Changing a nanobody against an HxsD-like protein, round by round

The target is an HxsD-like protein from Myxococcota, or possibly one domain of it: MIELRFDPELYSAEAIEGALVLYGDFAELSLDKQVDAYVVRLASRGEHPEQVLADEFANYCLGATIETRPD

The starting binder is a 116-residue nanobody: QVQLVESGGGLVQPGGRLRLSCAASGFSSNVYYTQWYRQSPGTERELVAAITSIPEKTDYGDSVKGRFTISRDNAKTTVYLEMNSLKPEDTATYYCSAIYSASQYWGRGTQVTVSS

Co-folded model of the target and the binder:
Amino acid sequence: MIELRFDPELYSAEAIEGALVLYGDFAELSLDKQVDAYVVRLASRGEHPEQVLADEFANYCLGATIETRPD
Amino acid sequence: QVQLVESGGGLVQPGGRLRLSCAASGFSSNVYYTQWYRQSPGTERELVAAITSIPEKTDYGDSVKGRFTISRDNAKTTVYLEMNSLKPEDTATYYCSAIYSASQYWGRGTQVTVSS
């Protein structure tokens, strides 16, 4: 199980929530919205290495955040 | 050092096709999120297509759905944009972008011109 922490100033909750849907078939996922962080816990369902899924999840979250910003 | 190089742009008639390539180097893994953007002078940059690596998932801008296809070849660390049924409105500079290790990287762009 891997814990990812996302800065709410840099990442949108909407982008992270979309990533939960996209990766749900590949990992058990939970999101905890704290005051200073979006905390995602990721456990691979076994098809892919857990660190590979975590890296791609984080890449997607950043890319999806950027895609939805005006600038 | 990370580098993205676009190629495959050019001049084509309406209804024609082109294949753009985005060759990536300097990444320590094949785990990266790739986007194609385009921009014409005097307009805002527009997301055209995006692809993840694992799982492989594609997404497209509404104006190109059904005409453009994004794909990846992990052995060559290259992402492709197959453009079919090209229209004058597709004329733009096309930019490859990749998200890797919490950073965004850009290529220099390749020009696509669709004109009679």
């Amino acid at each position: 199980m891997i814990e990812l922490r996302f800065d709410p100033e840099l990442y949108s909750a909407e982008a992270i929530e979309g990533a939960l849907v996209l990766y749900g078939d590949f990992a058990e996922l939970s999101l905890d919205k704290q005051v200073d962080a979006y905390v995602v816990r990721l456990a691979s369902r076994g098809e892919h290495p857990e660190q590979v899924l975590a890296d791609e999840f984080a890449n997607y979250c950043l890319g999806a955040t950027i895609e939805t910003r005006p600038d | 050092q990370v580098q993205l190089v676009e190629s495959g742009g050019g001049l084509v008639q309406p209804g024609g096709r082109l294949r753009l390539s985005c060759a990536a180097s300097g990444f320590s893994s094949n785990v990266y999120y790739t986007q194609w953007y385009r921009q014409s002078p005097g307009t805002e940059r527009e997301l055209v297509a995006a692809i993840t690596s694992i799982p492989e998932k594609t997404d497209y801008g509404d104006s190109v759905k059904g005409r453009f296809t994004i794909s990846r070849d992990n052995a060559k660390t290259t992402v492709y944009l197959e453009m079919n049924s090209l229209k004058p409105e597709d004329t733009a500079t096309y930019y490859c972008s990749a998200i890797y290790s919490a950073s965004q990287y850009w290529g220099r762009g390749t020009q696509v011109t669709v004109s009679s």

The site is mostly helical. One stretch of the target presents E56, N59, Y60, L62, G63, I66 and E67, and nearby lie L22, Y23 and the loop residues F26 and H48. The nanobody's CDR1 and CDR3 loops meet the first group, while CDR2 reaches across to the second. Numbering runs sequentially along each chain and follows no antibody scheme.

Every structure and outcome here is computed, and nothing has been measured. Each round changes the best binder so far, called the template, and is compared with it.

Round 1 is I99→S in CDR3, where the isoleucine rests on the target's N59, L62 and G63. The predicted call: far better. Serine stays against N59 and L62 and adds a hydrogen bond to the backbone of G63, although the binder's Q35 loses its bond to the target's E67. Glycine leaves the helix backbone exposed, which probably suits a small polar side chain. S99 enters the template.

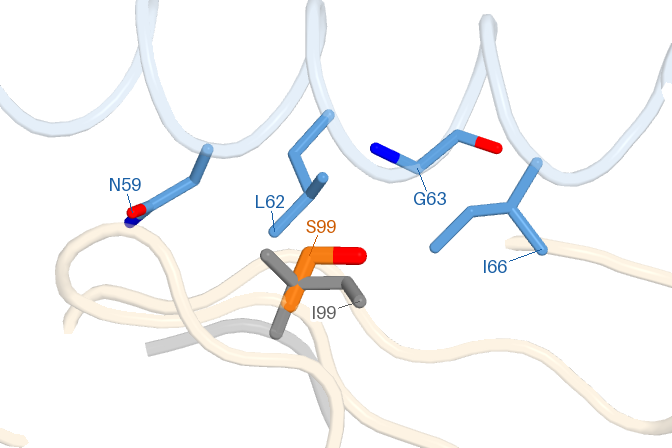
I99→S beside the target's N59, L62, G63 and I66, with the old side chain gray, the new one orange and target residues blue. The close-ups each come from a single predicted structure, whose polar contacts are dashed; some don't hold up in repeat predictions, and the text doesn't count them.

Round 2 is Y32→H/T52→V. Y32 in CDR1 grazes the target's E56 and N59, and T52 in CDR2 lies against its Y60. Predicted binding is impaired. Histidine settles against E56, but valine leaves Y60, and the binder's V31 loses its contact with E56 and its backbone bond to N59. Either change could be responsible, and neither is kept.

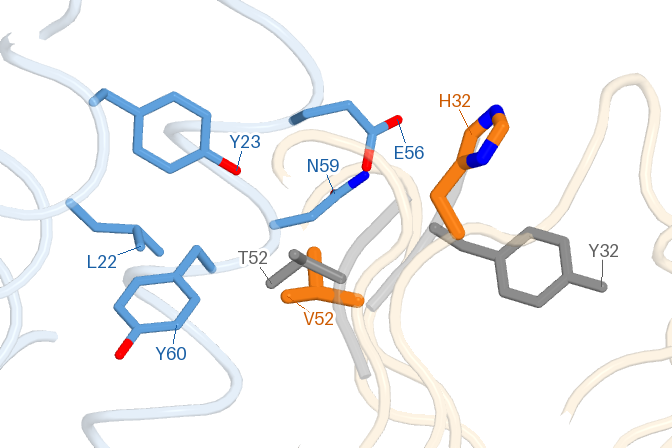
Y32→H/T52→V with the target's Y23, E56, N59 and Y60.

Round 3 makes Y32→N alone, replacing the same lightly touching tyrosine. Against the template, this is predicted to leave a far poorer binder. Asparagine gains a hydrogen bond to the target's E56, yet V31 again lets go of E56 and N59, and the binder's Y33 loses contact with N59. The large ring may be holding its CDR1 neighbors in place.

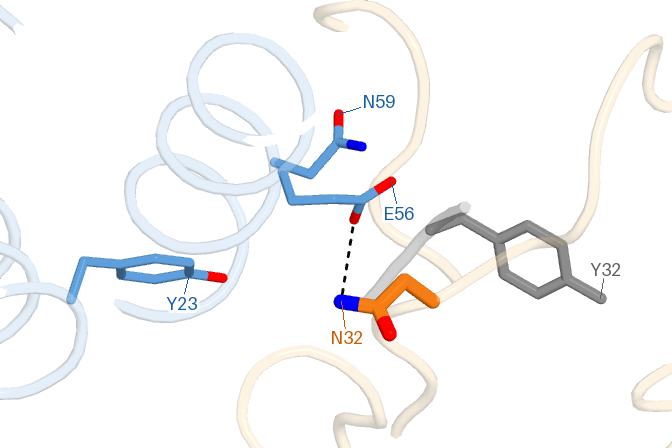
Y32→N with the target's Y23, E56 and N59.

Round 4 is S101→V, at a CDR3 residue whose backbone hydrogen-bonds to the target's N59. The computed call: worse. That bond survives, so the contacts offer no clear explanation. A branched, nonpolar side chain may simply suit this loop less well, and the serine stays.

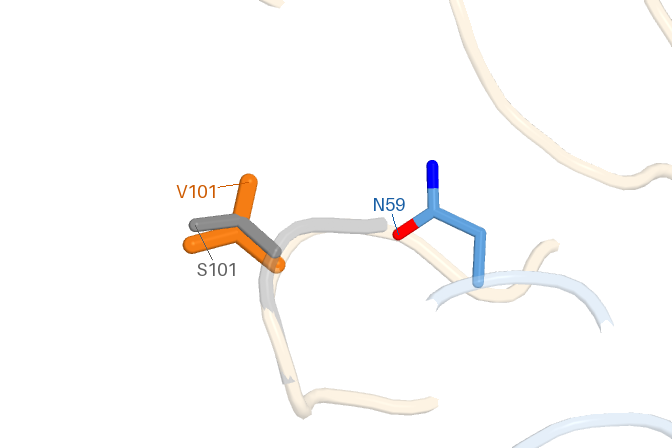
S101→V beside the target's N59.

Round 5 is T52→N/S99→L, replacing the threonine on the target's Y60 and the serine bonded to its G63. Binding is predicted to be severely impaired, and the model finds no reliable placement for the nanobody. Leucine restores bulk at 99 and cannot make serine's bond, a plausible cause, though the asparagine may contribute too.

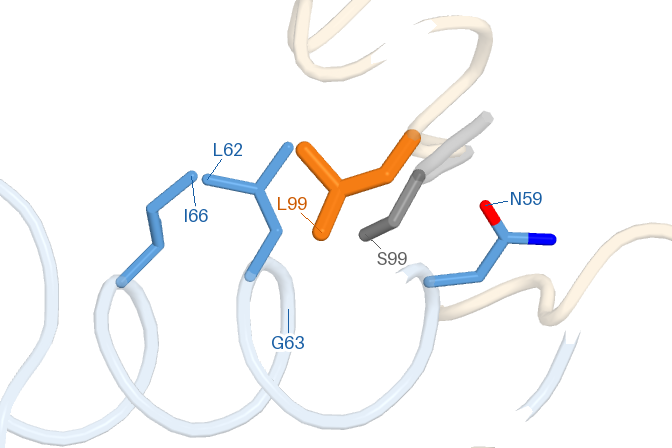
S99→L laid onto the earlier design's pose, with the target's N59, L62, G63 and I66.

Round 6 is K57→F in CDR2, where lysine leans on the target's L22. This is predicted to make a better binder than the template. Phenylalanine keeps L22 and also reaches Y23 and F26, while the binder's I54 gains a backbone hydrogen bond to the target's E56. A patch of leucine and aromatic rings likely prefers another ring to a charged chain. F57 is carried forward.

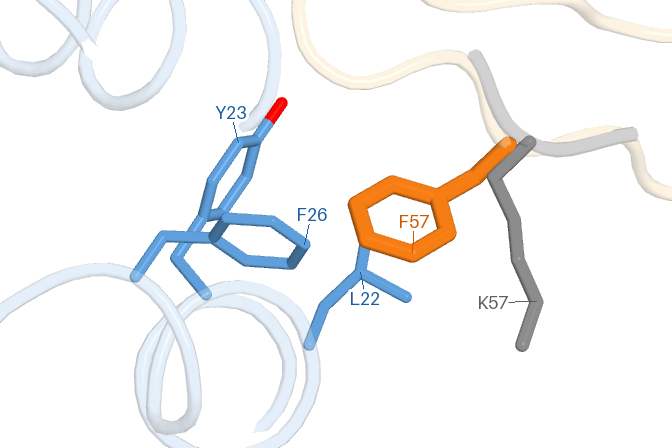
K57→F with the target's L22, Y23 and F26.

Round 7 is Y32→W/Y100→F. Both tyrosines brush the target's N59, and Y32 also brushes E56. The predicted call: no real difference. The new rings make the same faint contacts, suggesting that neither tyrosine hydroxyl is essential. The template stays as it is.

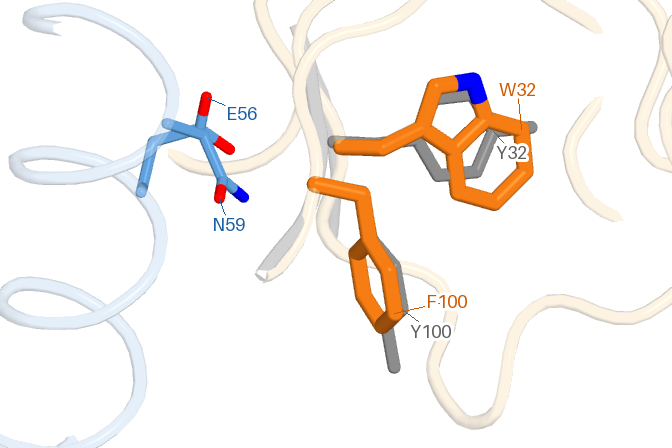
Y32→W/Y100→F with the target's E56 and N59.

Round 8 is S99→Y, at the serine that touches the target's N59 and L62 and bonds to G63. Modelled binding is badly impaired. Tyrosine covers all of those residues and reaches I66, but the hydrogen bond is gone. The wider contact apparently cannot make up for wedging a ring into a spot suited to something small.

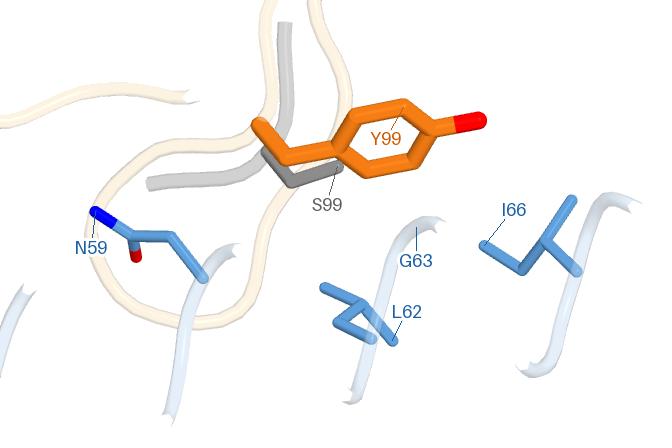
S99→Y with the target's N59, L62, G63 and I66.

Round 9 is Y33→I in CDR1, where the tyrosine lies across the target's N59, Y60 and G63. The prediction is a much poorer binder, with no dependable bound arrangement. A short, branched isoleucine probably cannot cover the helix as the flat ring does, and it has no hydroxyl to offer the nearby E67.

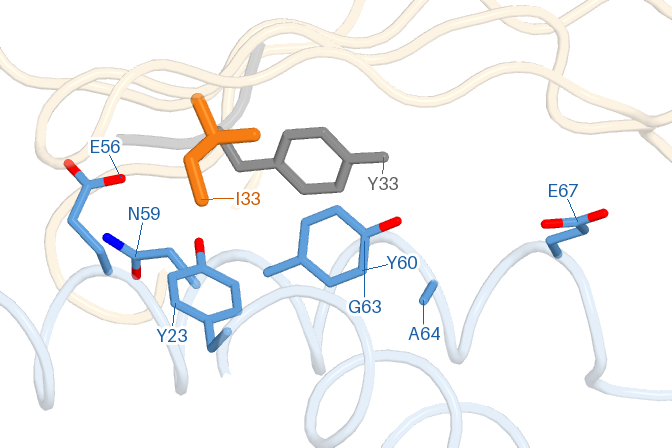
Y33→I with the target's N59, Y60, G63 and E67.

Round 10 is P55→T/S99→D. The CDR2 proline sits on the target's Y23 and F26, and the serine bonds to its G63. The computed call: far worse. No convincing complex emerges. Threonine gives up proline's rigid ring and aspartate puts a charge against the helix, so either could be the cause.

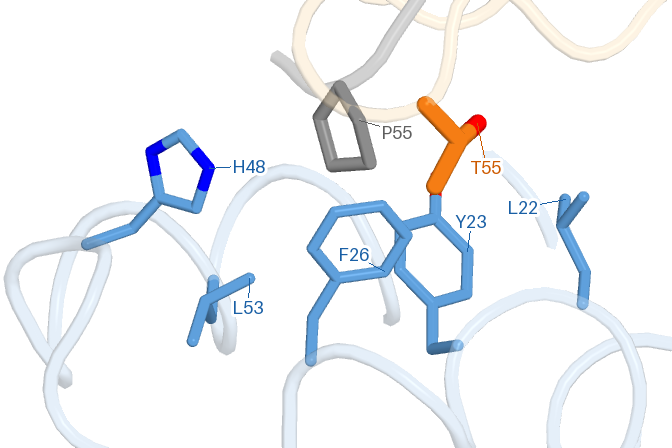
P55→T with the target's L22, Y23, F26, H48 and L53.

Round 11 is Q104→K, at a CDR3 glutamine resting on the target's I66. Binding is expected to be greatly impaired. Lysine still touches I66, and the binder's Q35 even regains its hydrogen bond to the target's E67. These contacts do not account for the drop, and the glutamine stays.

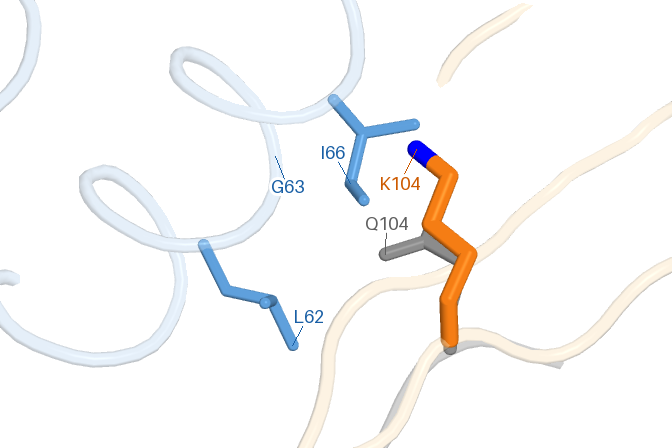
Q104→K with the target's L62, G63 and I66.

Round 12 makes P55→M alone, replacing the proline on the target's Y23 and F26. Compared with the template, it is predicted to leave a far poorer binder, and its position on the target becomes uncertain. Methionine is nonpolar too, so that property is evidently not enough. Proline probably supplies both a compact fit against the rings and a constraint on the CDR2 turn.

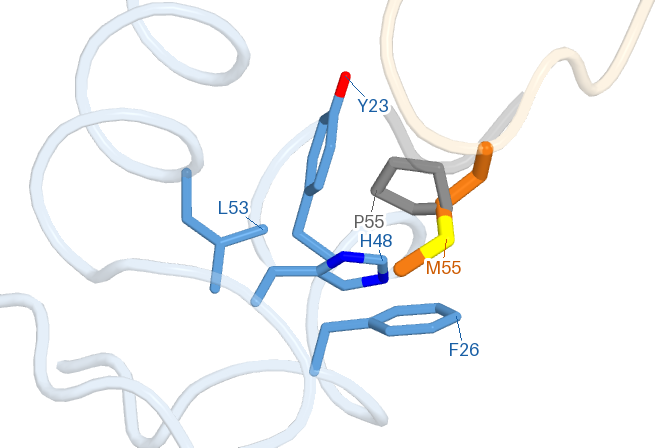
P55→M laid onto the earlier design's pose, with the target's Y23, F26, H48 and L53.

Round 13 is T52→G/Y100→A. In the current template, T52 only skims the target's Y23, E56 and Y60, and Y100 skims N59. The predicted call: far worse. The nanobody docks differently, with glycine faintly touching E56 and alanine near Y60 and E67. One or both of the old side chains may help shape the loops.

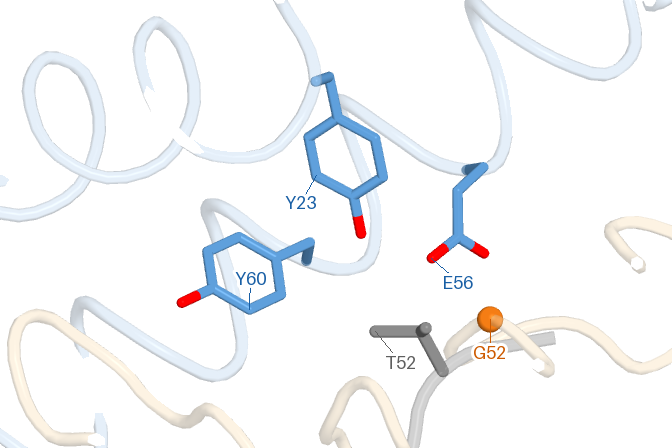
T52→G with the target's Y23, E56 and Y60.

Round 14 is P55→H/S99→R, again replacing the proline on the target's Y23 and F26 and the serine at its G63. Computed binding is heavily impaired, and the model cannot settle on a complex. Both newcomers are much larger than the residues they replace, so crowding is plausible at either spot.

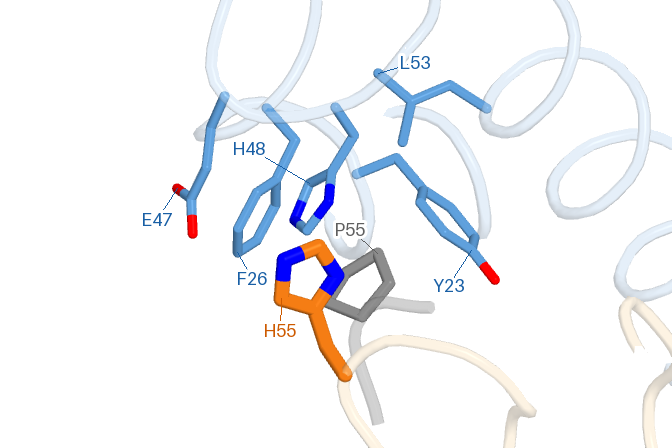
P55→H laid onto the earlier design's pose, with the target's Y23, F26, H48 and L53.

Round 15 is Y32→E/S99→T, changing the tyrosine near the target's E56 and N59 and the serine bonded to G63. The pair is predicted to give a much poorer binder. The nanobody shifts, and threonine, despite its hydroxyl, keeps only a faint contact with N59. Its extra methyl may not fit, but the new glutamate also removes a ring and brings negative charge near E56, so the cause is unresolved.

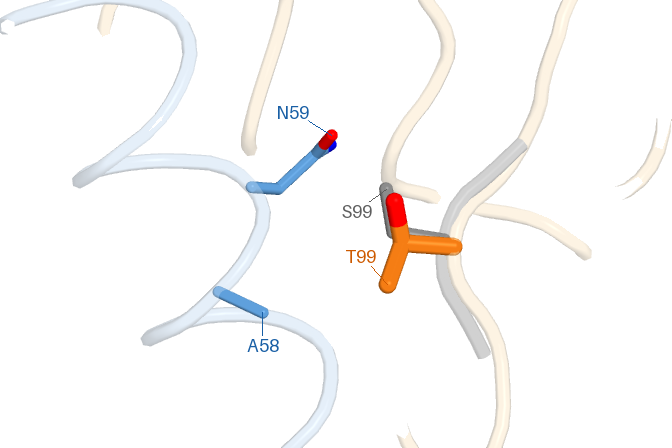
S99→T with the target's A58 and N59, the old binder laid onto the new pose.

Round 16 is V31→S/S103→Q. V31 in CDR1 touches the target's E56 and bonds through its backbone to N59, while S103 in CDR3 grazes L62. The computed call: better. S31 keeps the valine's contacts and adds a hydrogen bond to E56, while Q103 still only grazes L62. A hydroxyl beside a carboxylate is an appealing explanation, but neither change is tested alone. Both join the template.

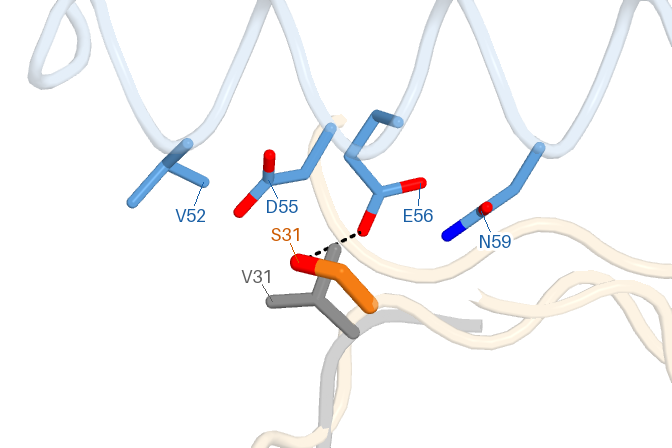
V31→S with the target's V52, D55, E56 and N59.

Round 17 is S31→I/A50→Y. S31 bonds to the target's E56 and N59, and A50 in CDR2 just brushes E67. Predicted binding is impaired. Isoleucine spreads over the target's V52, D55 and E56, and tyrosine reaches Y60, but the hydrogen bonds from S31 to E56 and from Y33 to E67 disappear. Trading polar bonds for bulk may be the cost, and neither change is kept.

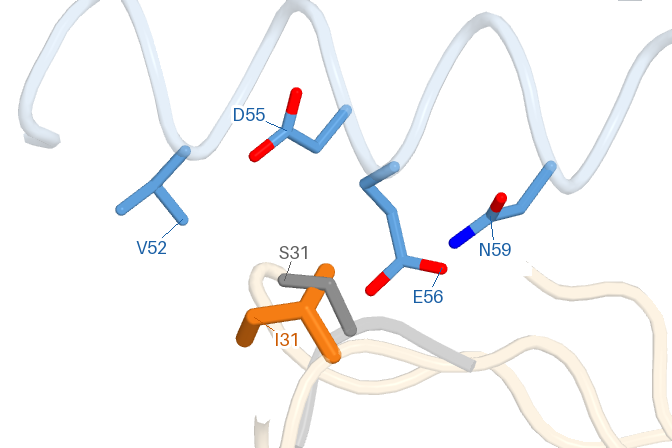
S31→I with the target's V52, D55, E56 and N59.

Round 18 is Y100→D, at the CDR3 tyrosine that lightly touches the target's N59. Against the template, the model predicts a far poorer binder. Aspartate makes only faint contact with N59 and L62, and the neighboring S99 swaps its packing on N59 for a bond to that residue's backbone. The ring may support CDR3, and a negative charge may be unwelcome near this acidic helix.

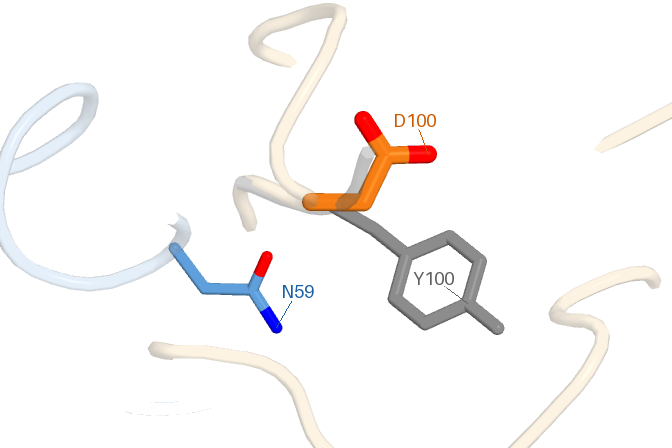
Y100→D beside the target's N59.

Round 19 makes Y32→W alone, where the tyrosine now skims just the target's N59. The predicted call: about the same. Tryptophan skims it too, while the binder's S31 trades its side-chain bond to E56 for one to N59. As in round 7, another large ring seems able to do the job, and the template is unchanged.

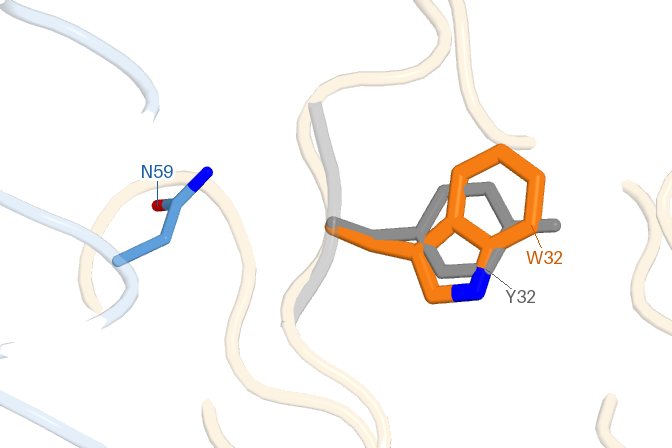
Y32→W beside the target's N59.

The best design overall comes from round 16 and carries V31→S/K57→F/I99→S/S103→Q. It is predicted to bind far better than the start, with a confidently modelled interface.

Its sequence is: QVQLVESGGGLVQPGGRLRLSCAASGFSSNSYYTQWYRQSPGTERELVAAITSIPEFTDYGDSVKGRFTISRDNAKTTVYLEMNSLKPEDTATYYCSASYSAQQYWGRGTQVTVSS

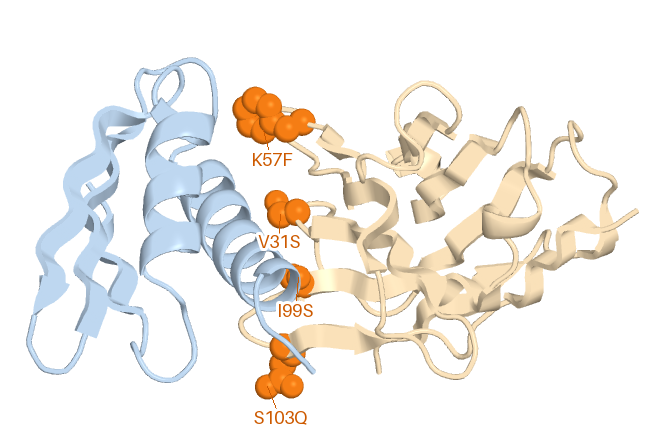
The whole final complex, with the target pale blue, the binder pale orange and side chains that differ from the start as orange spheres.

Along the target's helix from E56 to E67, the predictions favor a close fit secured by hydrogen bonds. The binder's position 99 wants a small serine that can reach the backbone of G63, and position 33 wants a tyrosine that covers N59, Y60 and G63 and bonds to E67. The backbones of binder residues 31 and 101 hold N59, and those of 53 and 54 hold E56. Serine is preferred at 101 and, less certainly, at 31, while a neutral glutamine at 104 suits the target's I66.

At the target's L22, Y23 and F26, the predictions favor nonpolar rings, with proline at binder position 55 and phenylalanine at 57. Positions 32 and 100 hardly touch the target but also do best with large aromatics, probably as loop supports. In the framework, L47 rests on the target's E67 and R45 forms a salt bridge with its D71, though neither is tested.

The changes to avoid, by these predictions, are bulk at 99, replacing P55 or Y33, small polar residues in place of the rings at 32 and 100, and lysine at 104. Every variant that alters T52 also fares worse, though always alongside another change. Extra contact alone is a poor guide here, since several variants touch more of the target and are still predicted to bind less well.